Redesigning an antibody Fv against a NifU domain protein

The target was a NIF system FeS cluster assembly NifU C-terminal domain-containing protein from Bacteroidota.

Target sequence: MLERIETALEKIRPFLIADGGNVRVLEVTEDMVVKLELEGACESCPMSHMTMKAGIEEAIKRDIPEVKEVIAVNVAEA

Starting Fv, with heavy (H:) and light (L:) chains each numbered sequentially: VH: QVELVQSGAEVKKPGESLKISCKGSGYPFVLVYQGWVRQAPGKGLEWMGIIFAVYNDTRYSPSFQGQVTISADKSISTAYLQWSSLKASDTAMYYCATLGIYSGPFAYWGQGTLVTVSS VL: DIALTQPASVSGSPGQSITISCTGTSSDVDFLKSVSWYQQHPGKAPKLMIYDVSKRPSGVSNRFSGSKSGNTASLTISGLQAEDEADYYCSSWVSSLKRSVFGGGTKLTVL

Co-folded model of the target and the binder:
Amino acid sequence: MLERIETALEKIRPFLIADGGNVRVLEVTEDMVVKLELEGACESCPMSHMTMKAGIEEAIKRDIPEVKEVIAVNVAEA
Amino acid sequence: QVELVQSGAEVKKPGESLKISCKGSGYPFVLVYQGWVRQAPGKGLEWMGIIFAVYNDTRYSPSFQGQVTISADKSISTAYLQWSSLKASDTAMYYCATLGIYSGPFAYWGQGTLVTVSS
Amino acid sequence: DIALTQPASVSGSPGQSITISCTGTSSDVDFLKSVSWYQQHPGKAPKLMIYDVSKRPSGVSNRFSGSKSGNTASLTISGLQAEDEADYYCSSWVSSLKRSVFGGGTKLTVL
């Protein structure tokens, strides 16, 4: 299960790294919630961590539709 | 490998509507903002606006707010720029471009769509 | 309103270095934090040359460098070549306004 998530992330990770960021998977729960940590910060750009999490979630769900939710543990929920 | 392919040149009359498109490939469309830039003949670049397709979160330059509509269809990785009533002053080259995931610049650009509006 | 001012034109001879300035009109603390530079040859789409003030994308020659001091960003092109003759635009993303602005552009002529 974790292996499938990492495989999906490897498809997008080159684009994250090229922009000075990355992502680390912390946990995949039994109910298919993916917990990850966003690496890199952009205080002077249009992309917030919440926006980035939403894009990563969309990309993961396209590969693995059974994923219920993606949580970025280092992003405060509003 | 990243490619932004825009719809073809348009010749229109004032008052007509128009919707031009930009299809992205070779990058994760849902991870980045898509944007539009105008360049009138012989003039400089003008930032028009951006959209995040997951939410349809759209931001406009004040100069273009209410003048154009930016939209996207994430299922086909396509962004759109639309006018309900063209003016002669809308004659310009229109570029689509993507922002980087963390950076704010337009990293990849389409080939441009020339829109000519004349009476 | 937010604006970026560039000289209308600059020129240099092959092998020389030239600098193009980009001066902000706002005292907003976010202004010029994220400055980028674009090269545009006639009839072509712009190409990103510098981002984040001083970083180069992959495939951009190290002859291009960026810097910032106060409210002015600078693009420096060393070892000037004929192919560098183009229009150059600075741009800044302003986080507080959630939008970008382009400078008016600078035509570089290589003599």
């Amino acid at each position: 299960m974790l292996e499938r998530i990492e495989t999906a992330l490897e498809k997008i990770r080159p684009f994250l790294i090229a922009d000075g960021g990355n992502v680390r998977v912390l946990e995949v729960t039994e109910d298919m919630v993916v917990k990850l940590e966003l690496e890199g910060a952009c205080e002077s750009c249009p992309m917030s961590h919440m926006t980035m999490k939403a894009g990563i979630e969309e990309a993961i769900k396209r590969d693995i539709p059974e994923v219920k939710e993606v949580i970025a543990v280092n992003v405060a929920e509003a | 490998q990243v490619e932004l392919v825009q719809s073809g040149a348009e010749v229109k009359k004032p008052g007509e509507s128009l919707k031009i498109s930009c299809k992205g490939s070779g990058y994760p469309f849902v991870l980045v903002y898509q944007g539009w830039v105008r360049q009138a003949p012989g003039k400089g670049l003008e930032w028009m606006g951006i959209i995040f397709a997951v939410y349809n979160d759209t931001r406009y330059s004040p100069s273009f707010q209410g003048q154009v509509t930016i939209s996207a269809d994430k299922s086909i990785s396509t962004a759109y720029l639309q006018w309900s009533s063209l003016k002669a002053s809308d004659t310009a080259m229109y570029y689509c471009a993507t922002l980087g995931i963390y950076s704010g610049p337009f990293a990849y650009w389409g080939q441009g769509t020339l829109v000519t509006v004349s009476s | 309103d937010i604006a970026l001012t560039q000289p209308a034109s600059v020129s240099g001879s092959p092998g020389q270095s030239i600098t193009i300035s980009c001066t902000g009109t706002s005292s907003d603390v976010d202004f010029l934090k994220s400055v980028s530079w674009y090269q545009q040859h006639p009839g072509k789409a712009p190409k990103l040359m510098i981002y984040d003030v001083s970083k180069r994308p992959s495939g951009v020659s190290n002859r291009f460098s960026g810097s910032k001091s106060g409210n002015t960003a600078s693009l420096t092109i060393s070892g000037l070549q004929a192919e560098d003759e183009a229009d150059y635009y600075c741009s800044s993303w302003v986080s507080s306004l959630k939008r970008s602005v382009f400078g008016g552009g600078t035509k570089l002529t290589v003599l």

Every structure and change in binding described here was predicted, not measured.

The first mutant, H:Val30Gln + L:Trp93Lys, was predicted to be strongly unfavorable for binding. H:Val30 had rested against target Glu58 and Ala59, while L:Trp93 had covered target Ser44 to Pro46 and hydrogen-bonded to the Cys45 backbone. The mutant could not be placed reliably, perhaps because flexible polar side chains replaced that packing poorly.

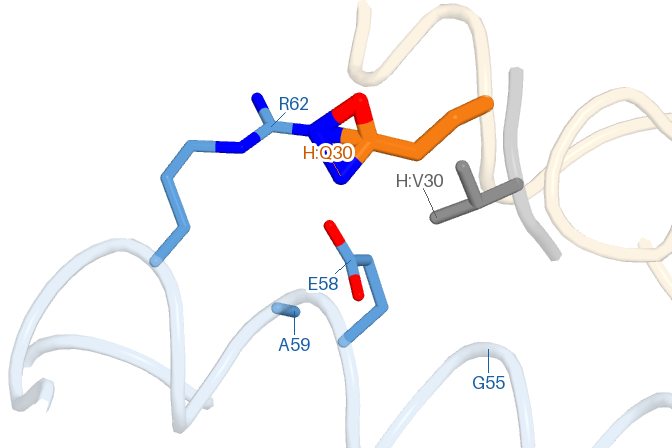
H:Val30Gln near target Glu58 and Ala59, with the old side chain gray, the new one orange and target residues blue. Dashes in these pictures mark polar contacts in a single prediction; the text follows the consensus of the predictions, so the two can differ.

Computed against the running best, H:Ser103Arg + H:Phe106Tyr came out sharply negative. H:Ser103 had hydrogen-bonded to target Asp19, and H:Phe106 had made no lasting contact. With no dependable model of the new complex, the cause stayed unclear.

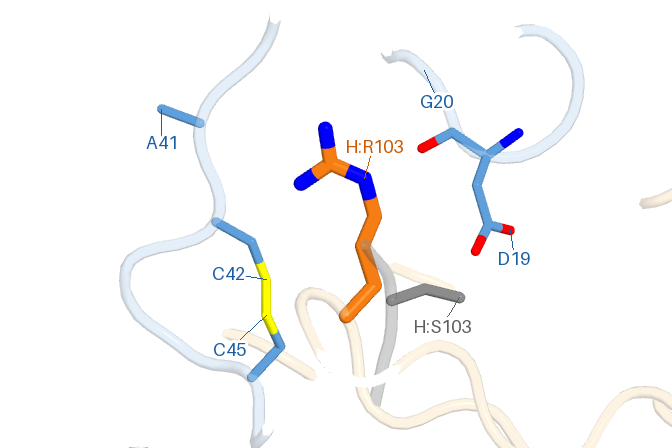
H:Ser103Arg laid onto the earlier pose, near target Asp19 and Cys42.

For H:Ser103Arg + L:Asp30Gly, the prediction was much tighter binding, and this became the running best. H:Arg103 lay against target Asp19 and formed a backbone hydrogen bond with it, while position L:30 stayed off the target. A positive side chain plausibly suited the acidic aspartate, but arginine had also been in the previous mutant, so the accompanying replacement evidently mattered.

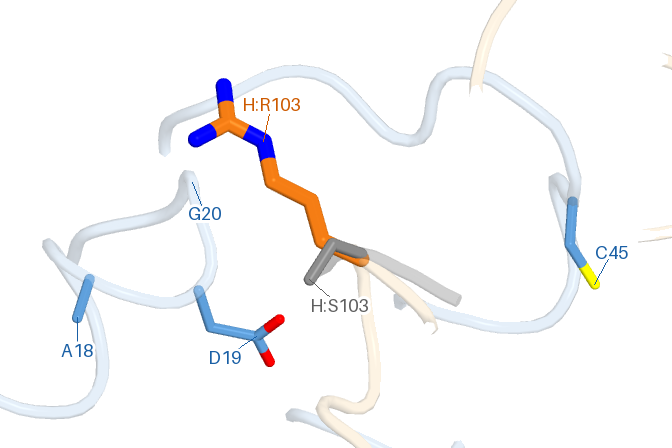
H:Ser103Arg beside target Ala18, Asp19 and Gly20.

The binder was next modified through H:Gly100Leu + H:Phe106Tyr, and its predicted affinity fell steeply. H:Gly100 had grazed target Asp19; in a different binding pose, the leucine brushed target Met47 and Thr51 instead. H:Tyr106 made no stable contact but had now appeared in two poor mutants, suggesting that its hydroxyl disturbed the antibody itself.

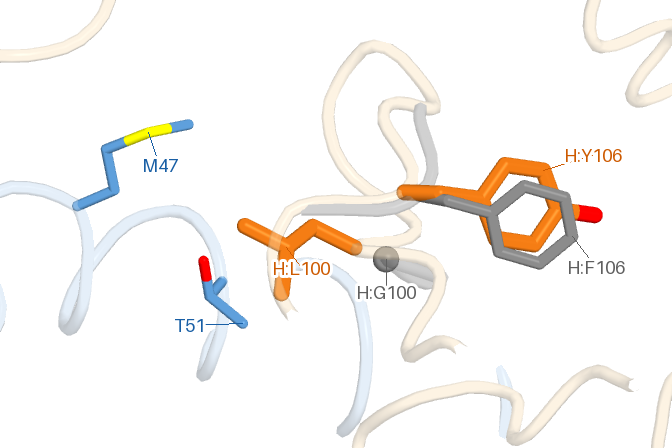
H:Gly100Leu + H:Phe106Tyr with target Met47 and Thr51, the old binder laid onto the new pose.

The change H:Gly26Trp + H:Phe52Leu brought a large decline in modelled binding. H:Gly26 had skimmed target Phe15, and the H:Phe52 ring had sat on target Thr51 and Ala54. No convincing complex emerged, possibly owing to crowding by the tryptophan or loss of that flat ring.

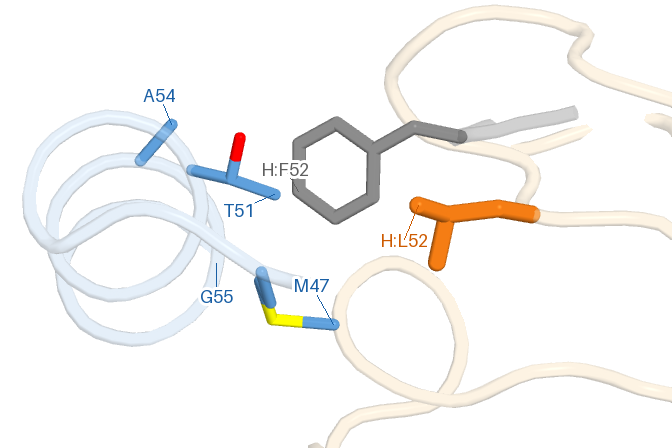
H:Phe52Leu near target Thr51 and Ala54.

H:Tyr27Ile + H:Val54Leu had a strongly unfavorable predicted effect. H:Leu54 kept the valine's contact with target Glu58 and added Ala54, but H:Ile27 lost the tyrosine's contact with target Phe15. Nearby, H:Val30 and H:Leu31 let go of target Ala59 and Leu16, respectively. Losing the aromatic pairing may have outweighed any gain.

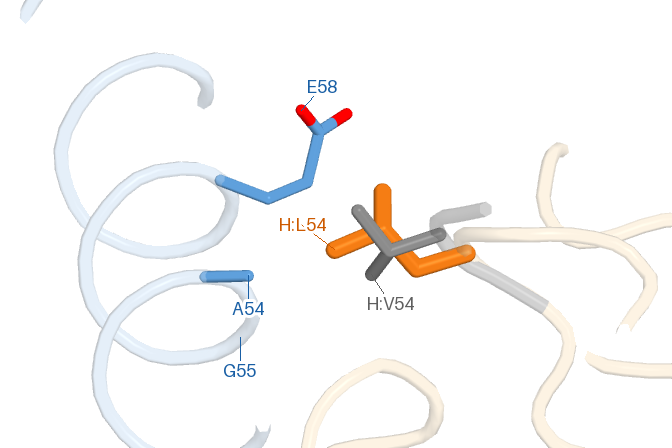
H:Val54Leu near target Ala54 and Glu58.

Compared with the running best, H:Tyr33Trp + H:Tyr55His was computed to bind far worse. H:Trp33 pressed on target Met50 and Thr51, where tyrosine had only grazed Thr51, and H:His55 traded packing on target Ala54 for a hydrogen bond to Glu58. However, the binder shifted, pulling H:Pro28 off target Ile12 and H:Val30 off target Glu58 and Ala59. The new contacts apparently came at the expense of the wider fit.

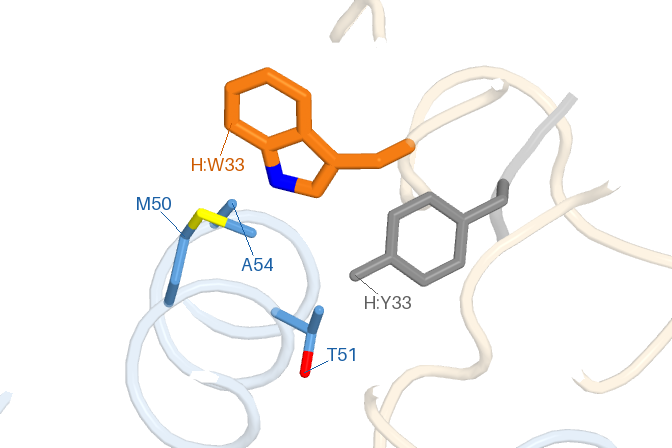
H:Tyr33Trp near target Met50 and Thr51.

For H:Leu31His + H:Tyr102Phe, the computed result was much weaker binding. H:Leu31 had nestled among target Ile12, Leu16, Gly55 and Ile56, and H:Tyr102 had hydrogen-bonded to target His49. The new pose was uncertain. Putting polar histidine into a greasy patch seemed a likely cost, though this pair could not separate the two replacements.

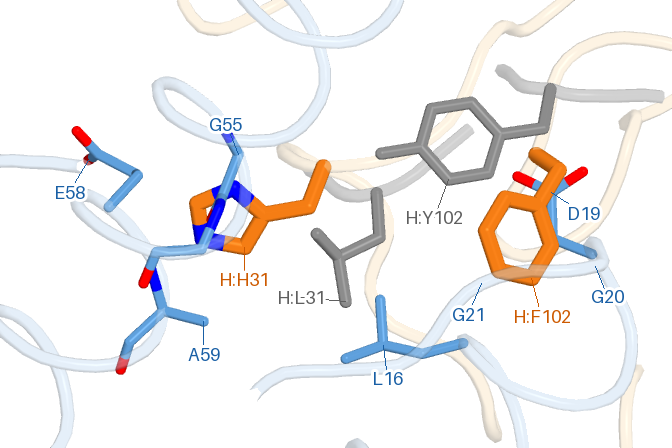
H:Leu31His + H:Tyr102Phe laid onto the earlier pose, with target Leu16, Asp19 and Ile56.

With H:Ile101His + H:Tyr102His, expected affinity dropped sharply. Both original residues had made backbone hydrogen bonds to target Asp19 and leaned on target Ser48 and Met52. No trustworthy pose remained, and histidines were perhaps too polar to pack around the methionine.

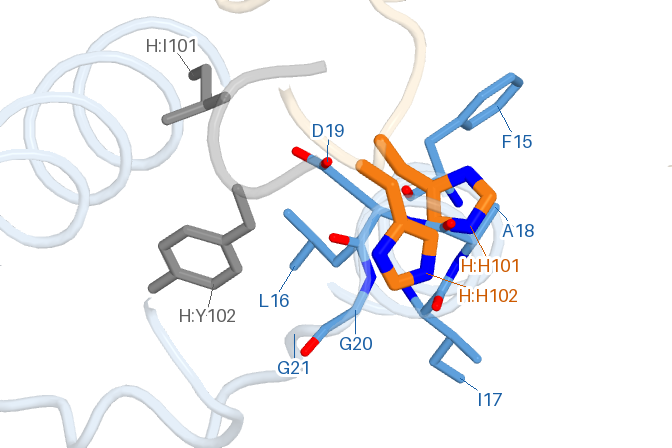
H:Ile101His + H:Tyr102His laid onto the earlier pose, near target Phe15, Leu16 and Asp19.

Introducing H:Tyr33Leu + H:Arg103Thr led to a large predicted decline. H:Tyr33 had lightly touched target Thr51, and H:Arg103 had lain against target Asp19. The mutant's placement was unresolved, but short, uncharged threonine may have been a poorer partner for that aspartate.

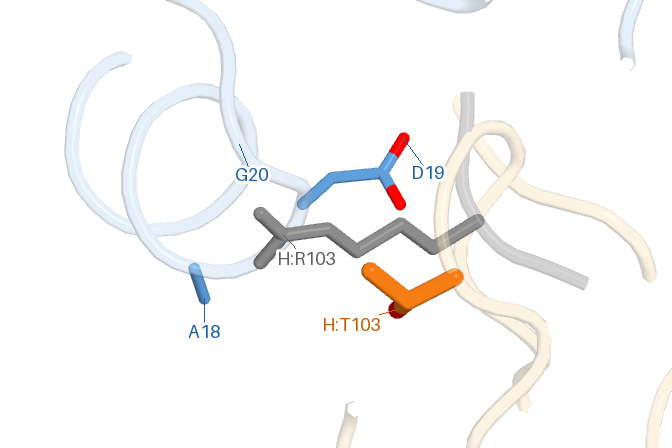
H:Arg103Thr near target Ala18, Asp19 and Gly20.

H:Gly100Leu + L:Lys98Leu was predicted to be favorable for binding and became the running best. Where glycine had only skimmed target Asp19, H:Leu100 packed against both Asp19 and Phe15, and H:Tyr33 gained a hydrogen bond to target Thr51. Position L:98 had no persistent contact before or after. Extra nonpolar cover for target Phe15 may have helped, and the leucine's earlier poor showing now pointed toward its companion, H:Phe106Tyr.

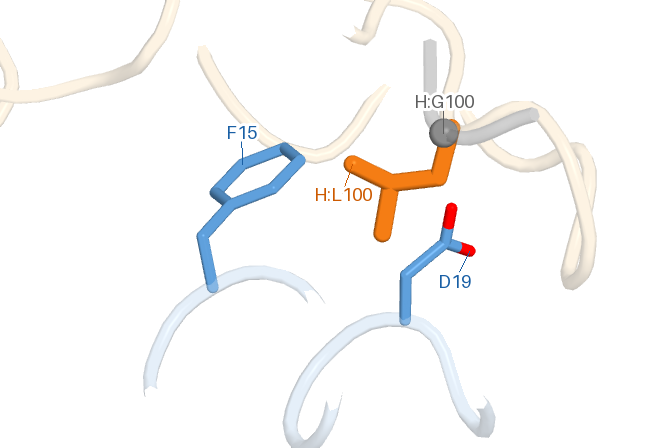
H:Gly100Leu beside target Phe15 and Asp19.

Computed against this running best, H:Pro28Tyr + H:Ile101His was strongly negative for binding. H:Pro28 had fitted against target Ile12 and Phe15, and H:Ile101 against target Ser48, Thr51 and Met52. No reliable complex was found. Tyrosine may have been too bulky for the proline's niche, and histidine again removed a hydrophobic side chain.

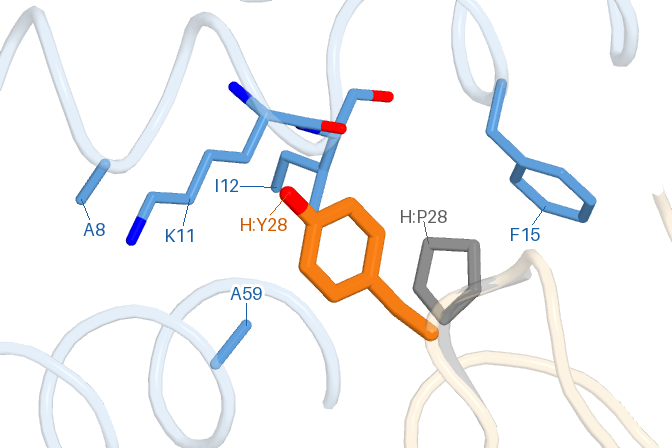
H:Pro28Tyr laid onto the earlier pose, near target Lys11, Ile12 and Phe15.

For H:Ala53Ser + H:Pro105Ala, the prediction was tighter binding, and both replacements joined the running best. Neither position held a contact with the target before or after, although H:Leu31 newly reached target Met52. The contacts did not readily explain the gain; an adjustment of loop shape was one possibility.

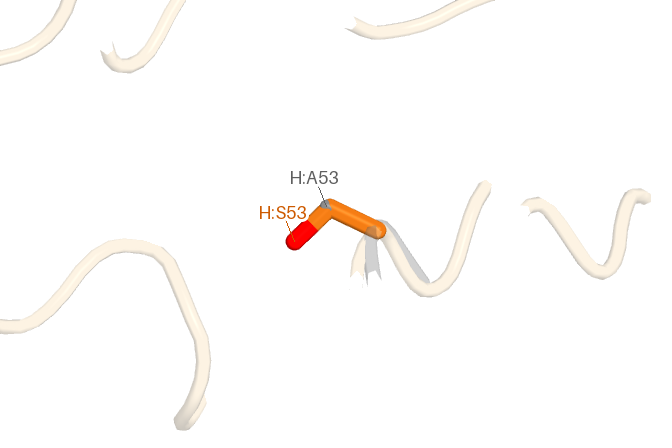
H:Ala53Ser, with no target residue close enough to draw.

When the binder was modified through H:Tyr102Phe + L:Val94Ser, its predicted affinity held about steady, and the running best was kept. H:Phe102 lost the hydrogen bond to target His49, retained the ring's packing and the backbone bond to target Asp19, and added target Leu38. Position L:94 stayed off the target. The ring therefore seemed more important than its hydroxyl, casting suspicion on H:Leu31His in the earlier pairing.

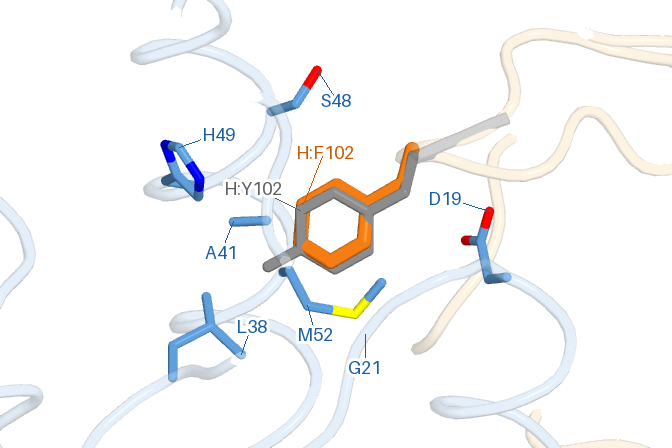
H:Tyr102Phe among target Asp19, Leu38, His49 and Met52.

The change H:Ile101Ser + H:Arg103Lys produced a steep decline in computed binding. H:Ser101 kept the backbone bond to target Asp19 but lost the packing on Ser48, Thr51 and Met52. H:Lys103 left target Ala18 and Asp19 for Cys42, and the binder shifted, loosening H:Leu31 from its patch. Keeping a backbone bond and a positive charge was apparently not enough.

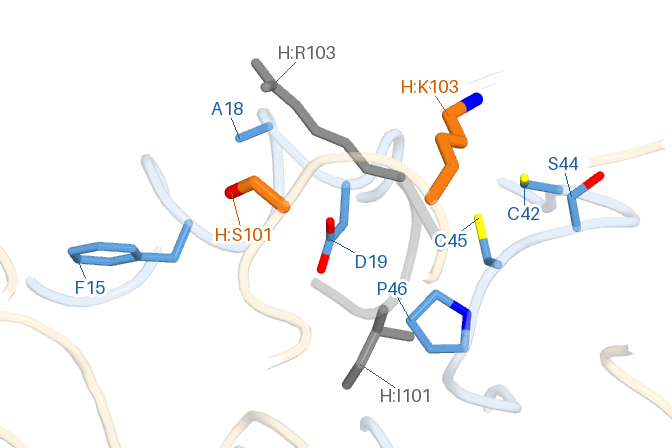
H:Ile101Ser + H:Arg103Lys with target Ala18, Asp19 and Cys42, the old binder laid onto the new pose.

The best design overall carried H:Ala53Ser + H:Gly100Leu + H:Ser103Arg + H:Pro105Ala + L:Asp30Gly + L:Lys98Leu. It was predicted to bind far better than the start, with a confidently modelled interface in which L:Leu98 also reached target Met47.

Final sequence: VH: QVELVQSGAEVKKPGESLKISCKGSGYPFVLVYQGWVRQAPGKGLEWMGIIFSVYNDTRYSPSFQGQVTISADKSISTAYLQWSSLKASDTAMYYCATLLIYRGAFAYWGQGTLVTVSS VL: DIALTQPASVSGSPGQSITISCTGTSSDVGFLKSVSWYQQHPGKAPKLMIYDVSKRPSGVSNRFSGSKSGNTASLTISGLQAEDEADYYCSSWVSSLLRSVFGGGTKLTVL

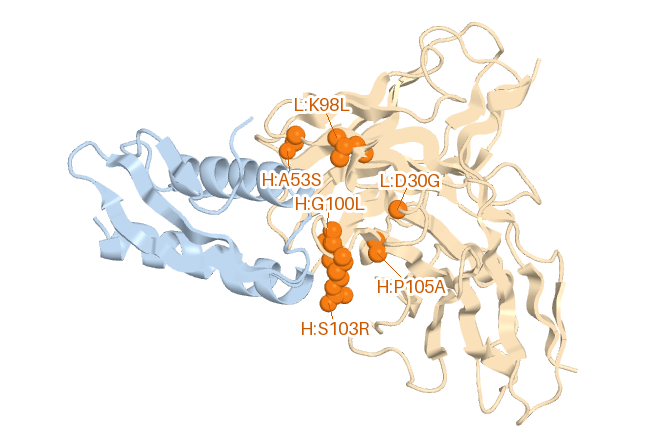
The whole final complex, with the target pale blue, the binder pale orange and side chains that differ from the start as orange spheres.

The predictions favored a binder that covered the target's helices with nonpolar heavy-chain residues: aromatic H:Tyr27, compact H:Pro28 and aliphatic H:Leu31 and H:Leu100 around target Phe15 and its neighbors, with H:Tyr33, H:Phe52 and H:Tyr55 along target Thr51 and Ala54. They also favored backbone hydrogen bonds to target Asp19 from positions H:101 to H:103, with hydrophobic isoleucine at H:101, tyrosine or phenylalanine at H:102 and arginine at H:103.

Because replacements came in pairs, individual blame remained an inference. Still, the predictions argued against polar residues at H:31 or H:101, tyrosine at H:106, added bulk at H:26, H:28 or H:33, and removing the rings at H:27 or H:52.